Engineer: The target is a bacterial flavodoxin-like domain-containing protein.

Target sequence: MQILIVYDSFFGNTEQIARQIGEALDKTHKVETVRAGDATAEMTTAAELLIVGSPTRGFRPSEDTARFLDLFGRGSLDGKKVAAFDTRIPVETIQSGLLRFIVNKGGYAAPAIAKKLERSGARLIAPPEGFFVNGTEGPLKEGELERAAAWARSLISG

Starting binder: SKEEEKMEKGIKALIKYIDLIFELEAESEDPDDIPVIPEEAHYKLSPEDQEALDFYLEKEGFFQN

Computed backbone of the complex, before any changes:
Amino acid sequence: MQILIVYDSFFGNTEQIARQIGEALDKTHKVETVRAGDATAEMTTAAELLIVGSPTRGFRPSEDTARFLDLFGRGSLDGKKVAAFDTRIPVETIQSGLLRFIVNKGGYAAPAIAKKLERSGARLIAPPEGFFVNGTEGPLKEGELERAAAWARSLISG
Amino acid sequence: SKEEEKMEKGIKALIKYIDLIFELEAESEDPDDIPVIPEEAHYKLSPEDQEALDFYLEKEGFFQN
Repeated sequence: MQILIVYDSFFGNTEQIARQIGEALDKTHKVETVRAGDATAEMTTAAELLIVGSPTRGFRPSEDTARFLDLFGRGSLDGKKVAAFDTRIPVETIQSGLLRFIVNKGGYAAPAIAKKLERSGARLIAPPEGFFVNGTEGPLKEGELERAAAWARSLISG
Repeated sequence: SKEEEKMEKGIKALIKYIDLIFELEAESEDPDDIPVIPEEAHYKLSPEDQEALDFYLEKEGFFQN
């Protein structure tokens, strides 16, 4: 299977998750891992599975991730298998009721990524997944790299 | 101070943002579109309000990396 992982990252936390996903799959599949700013529509056409990941920034995907997703018009991803992930803070650390309200309205990158891919005709093969960071610059919560590897393997089993 | 003024502008932009989220939810024809509403609301703000909101959100720790 040919797999494309598209990610964005600013301090390396989302990059660690993306690279761990790729490592979990590249022993048995052809995996290419690229930053959103470098990803092209042609790379996507060649892939049988597209995995898109972004940190959650201001309740949305990063700008480069959004720009990558904007490459795809309605129907352009018909039948393509996709999965989405993000990095996020735990909701229980949010003190403001107003900010928690926005998070509860779907203010994470992965659900938005997944919905945009589905609008382009893609088949979402698993629920969007979130990986926790301990702060805006990290580090990842203990155990999240192992969880990312397990999540990646689950995408192709079955 | 200049930081206090930016935070005040950010709070005002946050209120507009929340109003837009409610408006977009009320207009939504497909409940499966809820995950994109926060992003859509952001881009409906003026460029000045987008900048002010993001300054506030970044100070509050809502820009993950």

All structures and effects on binding here are computed estimates, and none has been tested experimentally.

What does Q64N do? The binder's Gln64, in the terminal loop, touches target Thr56 and Arg88 and makes backbone hydrogen bonds to Thr56 and Arg57.

Analyst: The mutant scores level with the start, which remains the template, the best design so far. Asn64 keeps those bonds, adds hydrogen bonds to target Thr87 and touches Val133. The binder's Asn65 trades some bonds for others, so gains and losses may cancel.

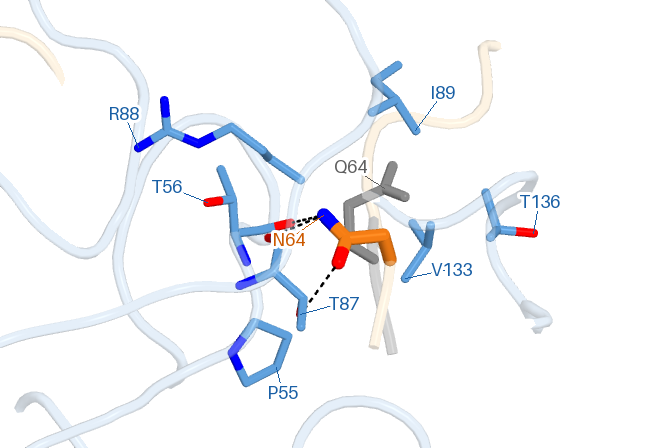
Q64N is shown with the old side chain in gray, the new one in orange and target residues, including Thr56, Thr87 and Val133, in blue. Here and below, any dashes link polar atoms that lie close in one sampled model; the text goes by what most predictions agree on, which may be fewer bonds.

Engineer: What about I18F+F62T? Ile18 in helix 1 touches target Leu98 and Ile102. Phe62 in the loop meets target Phe59, Ile89, Ile94 and Leu99, and its backbone bonds to Gly58.

Analyst: This pair ranks worse. Phe18 contacts target Leu98 and Phe101, while Thr62 only grazes the target and loses the backbone bond. Small, polar threonine probably suits that hydrophobic patch poorly, though either edit could be responsible.

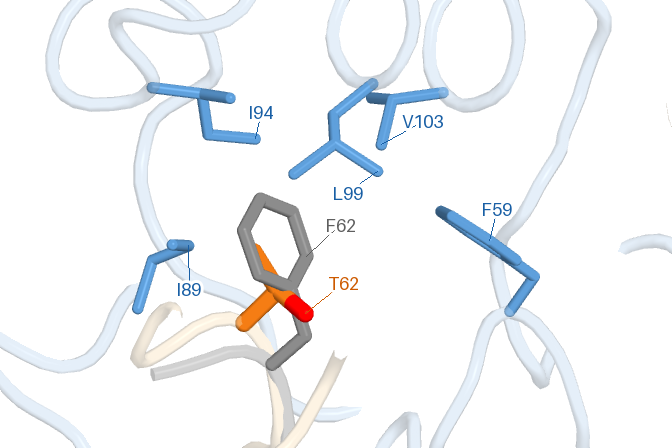
F62T is shown near target Phe59, Ile89, Ile94 and Leu99.

Engineer: V36W+Y43D changes helix 2, where Val36 rests against target Ala112 and Lys115, and Tyr43 just brushes target Arg60. How does it fare?

Analyst: It scores far below the template. The mutant cannot be placed reliably on the target, so there are no new contacts to interpret. Tryptophan may be too bulky, or aspartate may unsettle the binder's helix.

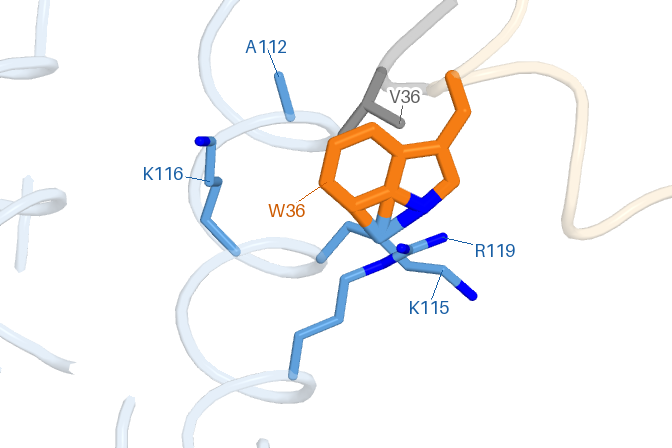
V36W is shown with target Ala112, Lys115, Lys116 and Arg119.

Engineer: And V36A+H42Y? Along with that same valine, it replaces His42 in helix 2, which lies against target Arg60 and hydrogen bonds to it.

Analyst: The pair is predicted to be tolerated, with no gain, so the template stays. Ala36 still touches target Lys115, and Tyr42 keeps both interactions with target Arg60. Another polar ring can apparently do histidine's job.

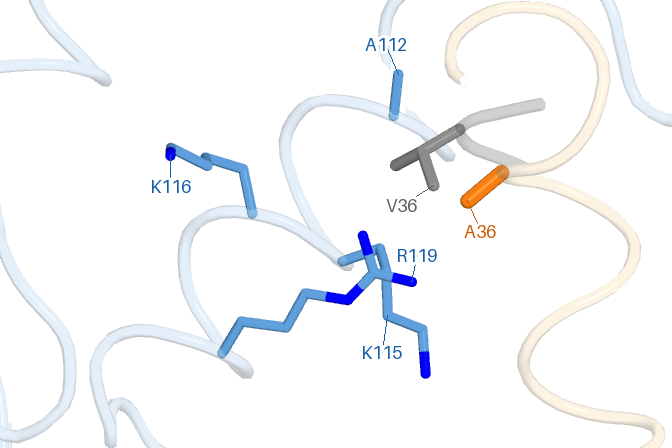
V36A is shown beside target Ala112, Lys115, Lys116 and Arg119.

Engineer: In helix 1, Leu14 touches target Leu99, and in helix 2, Asp33 forms salt bridges with target Lys115 and Arg119. What happens with L14M+D33P?

Analyst: It is expected to reduce affinity. Met14 spreads across target Phe59, Leu98, Leu99 and Ile102, but Pro33 makes no lasting contact. Losing the salt bridges may outweigh the extra hydrophobic contact, although the edits are not separated.

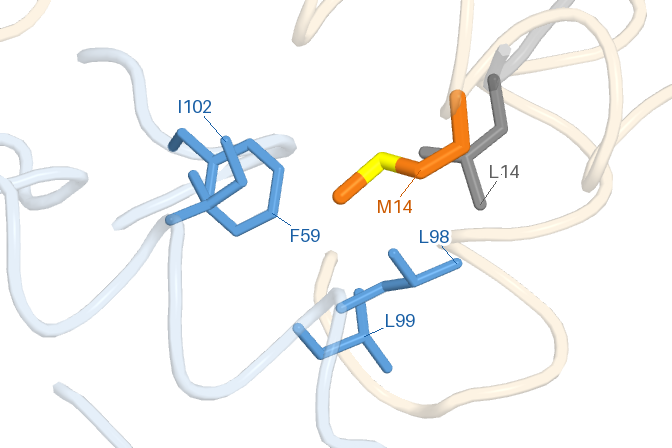
L14M is shown among target Phe59, Leu98, Leu99 and Ile102.

Engineer: How about Y17D? Tyr17 in helix 1 sits against target Phe59 and Ile102.

Analyst: That is predicted to be severely damaging, and no dependable binding arrangement emerges. The likely cause is replacing a large ring with a short, charged side chain, which is costly to bury against nonpolar residues.

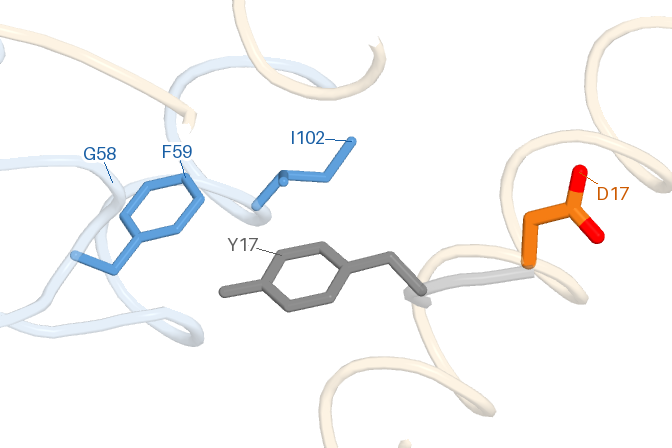
Y17D is shown with target Gly58, Phe59 and Ile102.

Engineer: Tyr56 in helix 3 leans on target Leu99. What does Y56F do?

Analyst: It ranks about the same and is not kept. Phe56 still meets target Leu99, suggesting that the ring makes the contact and the hydroxyl adds little.

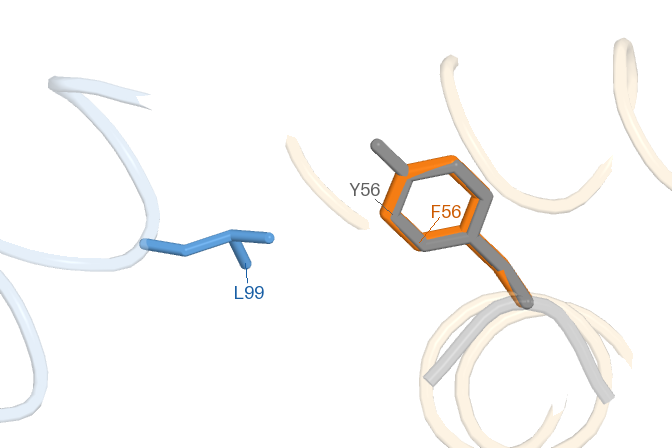
Y56F is shown next to target Leu99.

Engineer: What of P38Y+E60V? Pro38 in helix 2 touches target Gly107, and Glu60 in helix 3 touches target Leu99.

Analyst: This mutant ranks far worse. Tyr38 contacts target Ile102, Lys105 and Gly107 and hydrogen bonds to the Ile102 backbone, while Val60 scarcely reaches target Leu99. These contacts do not explain so large a drop, and neither edit can be singled out.

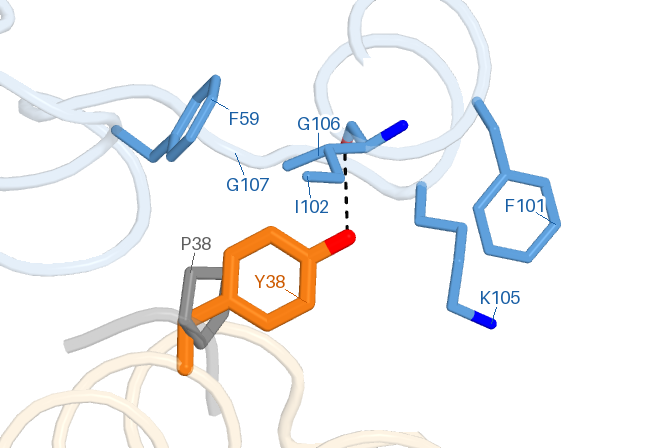
P38Y is shown with target residues including Ile102, Lys105 and Gly107.

Engineer: And P38I alone, replacing that proline beside target Gly107?

Analyst: It is predicted to improve binding and becomes the template. Ile38 lightly touches target Phe59, Ile102, Gly106 and Gly107, and contacts shift elsewhere, with binder Leu14 reaching target Leu98. A branched aliphatic side chain may fit this surface better, or removing proline may let the helix settle differently.

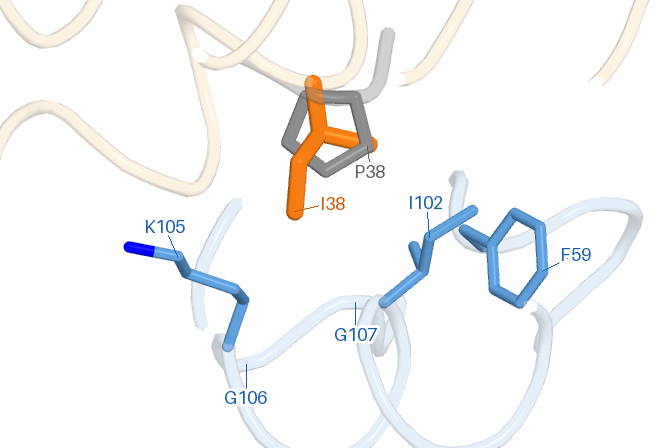
P38I is shown with target Phe59, Ile102, Lys105, Gly106 and Gly107.

Engineer: In this template, Ile18 contacts target Leu98, Phe101 and Ile102, and Val36 contacts target Lys115 and Arg119. How does I18S+V36A compare?

Analyst: It scores below the template. Ser18 only skims target Leu98 and Ile102, and Ala36 hardly reaches target Arg119. Since V36A is tolerated in an earlier pair, lost hydrophobic bulk at position 18 is the likelier cause, though that is not isolated.

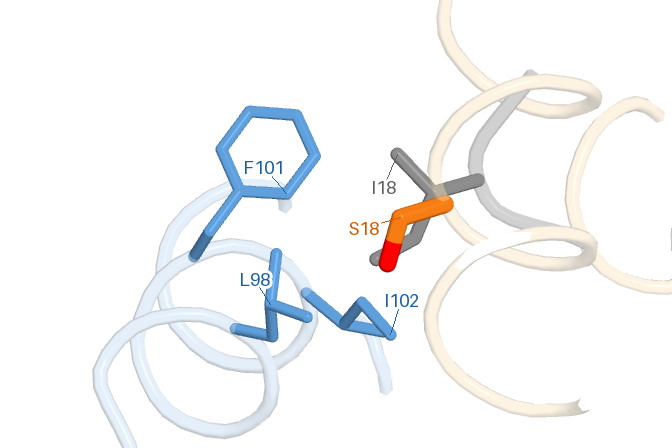
I18S is shown facing target Leu98, Phe101 and Ile102.

Engineer: What does I18L do against that same patch?

Analyst: The ranking is essentially unchanged, so Ile18 stays. Leu18 also covers target Leu98, Phe101 and Ile102, which suggests that size and hydrophobicity matter more here than the position of the branch.

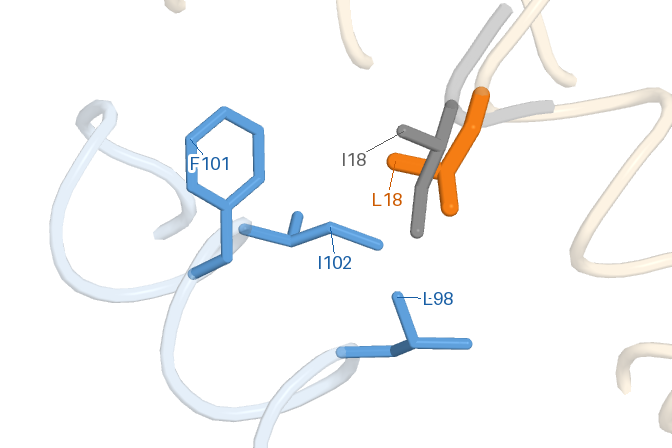
I18L is shown beside target Leu98, Phe101 and Ile102.

Engineer: E8K+L20I changes two helix 1 residues that have no persistent contact with the target. What is the prediction?

Analyst: The pair is expected to enhance affinity, and both edits enter the template. Neither new residue holds a target contact, but binder Ile38 now sits more firmly against target Lys105, Gly106 and Gly107. The effect may be indirect, through the binder's own packing or charge, and cannot be assigned to either edit.

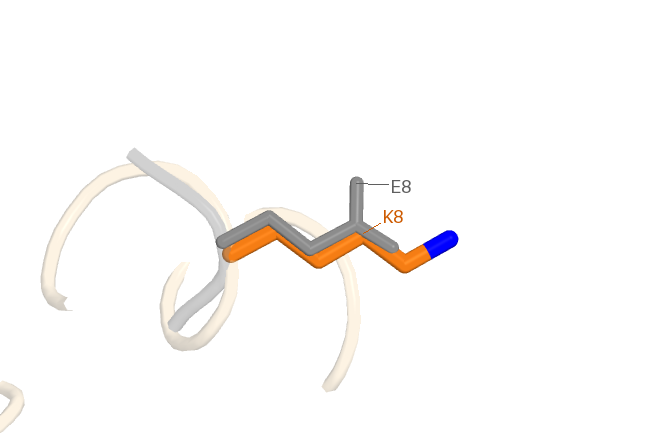
E8K is shown with no target residue close enough to be drawn.

Engineer: What about Y17F, at the tyrosine resting on target Phe59 and Ile102?

Analyst: It is predicted to impair binding. Phe17 keeps both contacts, but binder Ile38 loses its hold on target Ile102, Lys105 and Gly106. The hydroxyl may help organize this part of the interface, although it shows no hydrogen bond to the target.

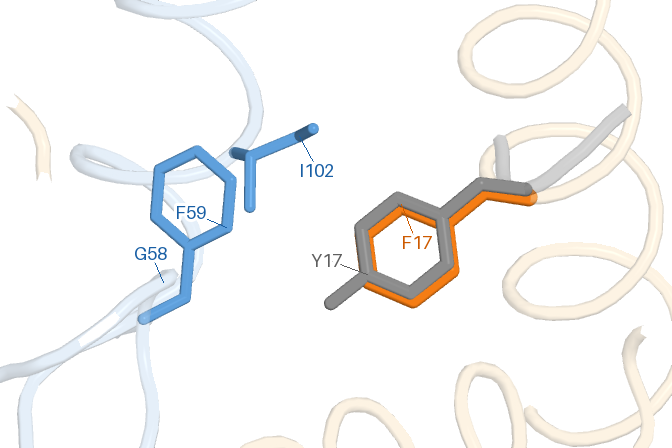
Y17F is shown near target Gly58, Phe59 and Ile102.

Engineer: Leu14 now touches target Leu98 and Leu99, and Leu57 in helix 3 touches target Phe59. How does L14Q+L57M rank?

Analyst: Far worse than the template. Gln14 keeps those neighbors and hydrogen bonds to target Ser96 and the Leu99 backbone, while Met57 contacts target Gly58, Phe59 and Leu99. Burying a polar amide among leucines may cost more than the bonds repay, but the methionine could also contribute.

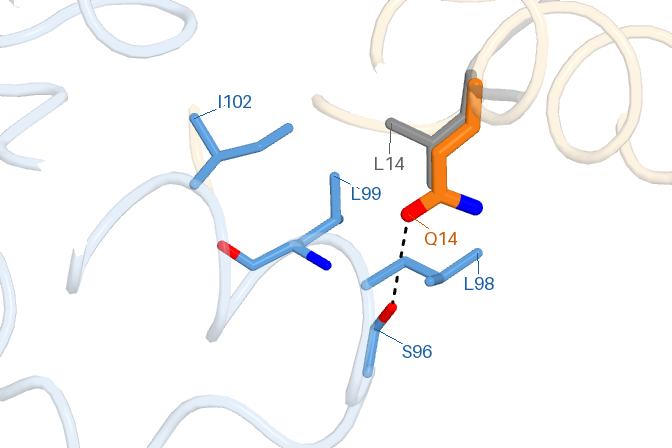
L14Q is shown with target Ser96, Leu98, Leu99 and Ile102.

Engineer: And Y56F+F62I? Tyr56 touches target Leu99, while Phe62 meets target Phe59, Ile89, Ile94 and Leu99 and bonds to the Gly58 backbone.

Analyst: It scores on a par with the template, which is retained. Phe56 keeps its contact, and Ile62 preserves the backbone bond and still reaches target Phe59, Ile94 and Leu99. Position 62 seems not to need an aromatic ring.

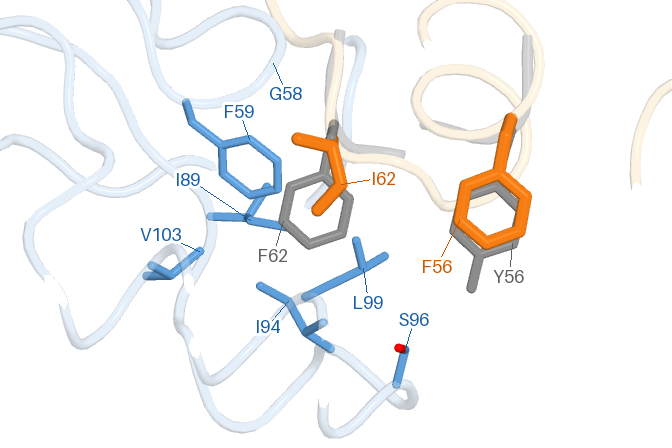
Y56F+F62I is shown with target residues including Gly58, Phe59, Ile94 and Leu99.

Engineer: Glu25 in helix 1 forms a salt bridge with target Lys105. What does E25H do?

Analyst: It is expected to reduce affinity sharply. His25 has no stable target contact, binder Ile21 parts from target Lys105, and binder Ile38 loses target Gly106 and Gly107. Histidine is mostly neutral, so it probably cannot replace a charge pair that also steadies nearby packing.

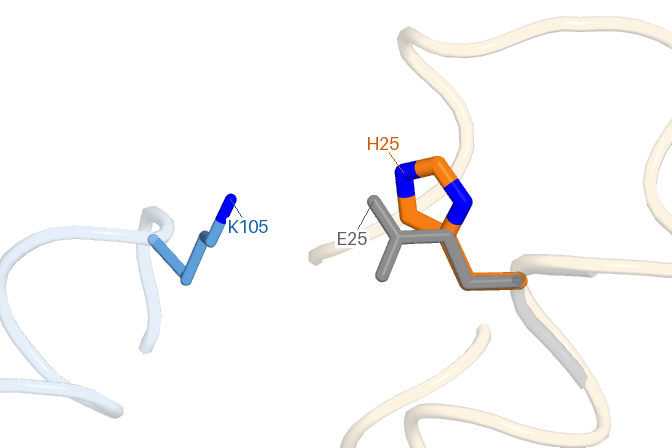
E25H is shown beside target Lys105.

Engineer: What about F62L+Q64M? Phe62 still lies on the hydrophobic patch around target Phe59, and in this template Gln64 touches target Ile89 and Thr136.

Analyst: This mutant scores above the template and replaces it. Leu62 keeps only the bond to target Gly58 and the contact with Phe59. Met64 nestles among target Pro55, Thr56, Arg88, Ile89 and Thr136, with backbone bonds to Thr56 and Arg57. Flexible, nonpolar methionine may fill that site better, but the gain belongs to the pair.

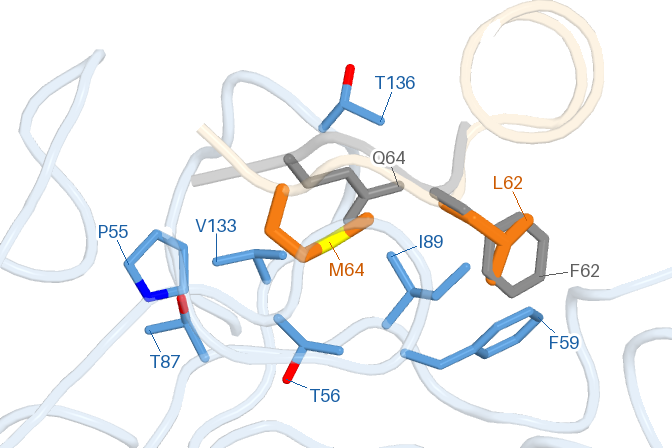
F62L+Q64M is shown with target residues including Pro55, Thr56, Phe59, Ile89 and Thr136.

Engineer: Which design is best overall?

Analyst: The one carrying E8K+L20I+P38I+F62L+Q64M. It ranks far better than the start, and its interface is predicted with confidence.

Final binder: SKEEEKMKKGIKALIKYIDIIFELEAESEDPDDIPVIIEEAHYKLSPEDQEALDFYLEKEGLFMN

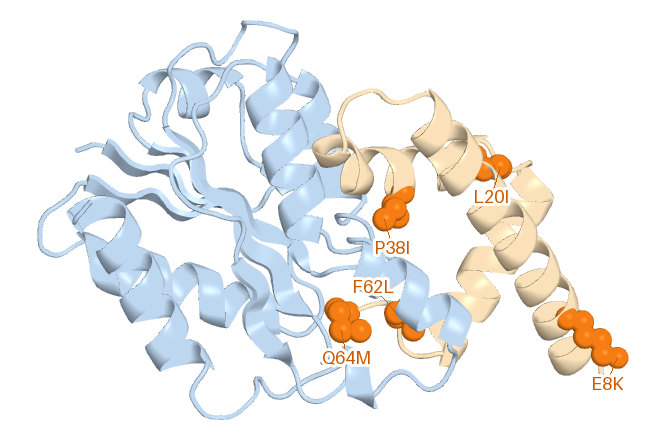
The final complex is shown with the target in pale blue, the binder in pale orange and side chains that differ from the start as orange spheres.

Engineer: So what does this target want from a binder?

Analyst: The predictions favor hydrophobic cover for target Phe59, Leu98, Leu99, Phe101 and Ile102. On the binder, that means tyrosine at 17, isoleucine or leucine at 18, isoleucine at 38, leucine at 14 and 57, and tyrosine or phenylalanine at 56.

Around this core, they favor acidic side chains facing the target's basic ones. The clearest case is binder Glu25 with target Lys105. Binder Asp30, Asp33, Glu39 and Glu40 pair with the target's Lys115, Lys116 and Arg119 cluster, while binder Asp54 and a hydrogen-bonding ring at 42 engage target Arg60.

In the terminal loop, they favor a sizable nonpolar residue at 62, best as leucine together with methionine at 64, and intact backbone bonds to target Thr56, Arg57 and Gly58.

They argue against replacing binder Tyr17, even with phenylalanine, or removing the charge at 25. With less certainty, because these edits come in pairs, they disfavor polar residues at 14, 18 and 62, proline at 33, and large aromatics at 36 and 38. Extra contacts or hydrogen bonds alone do not ensure better predicted binding.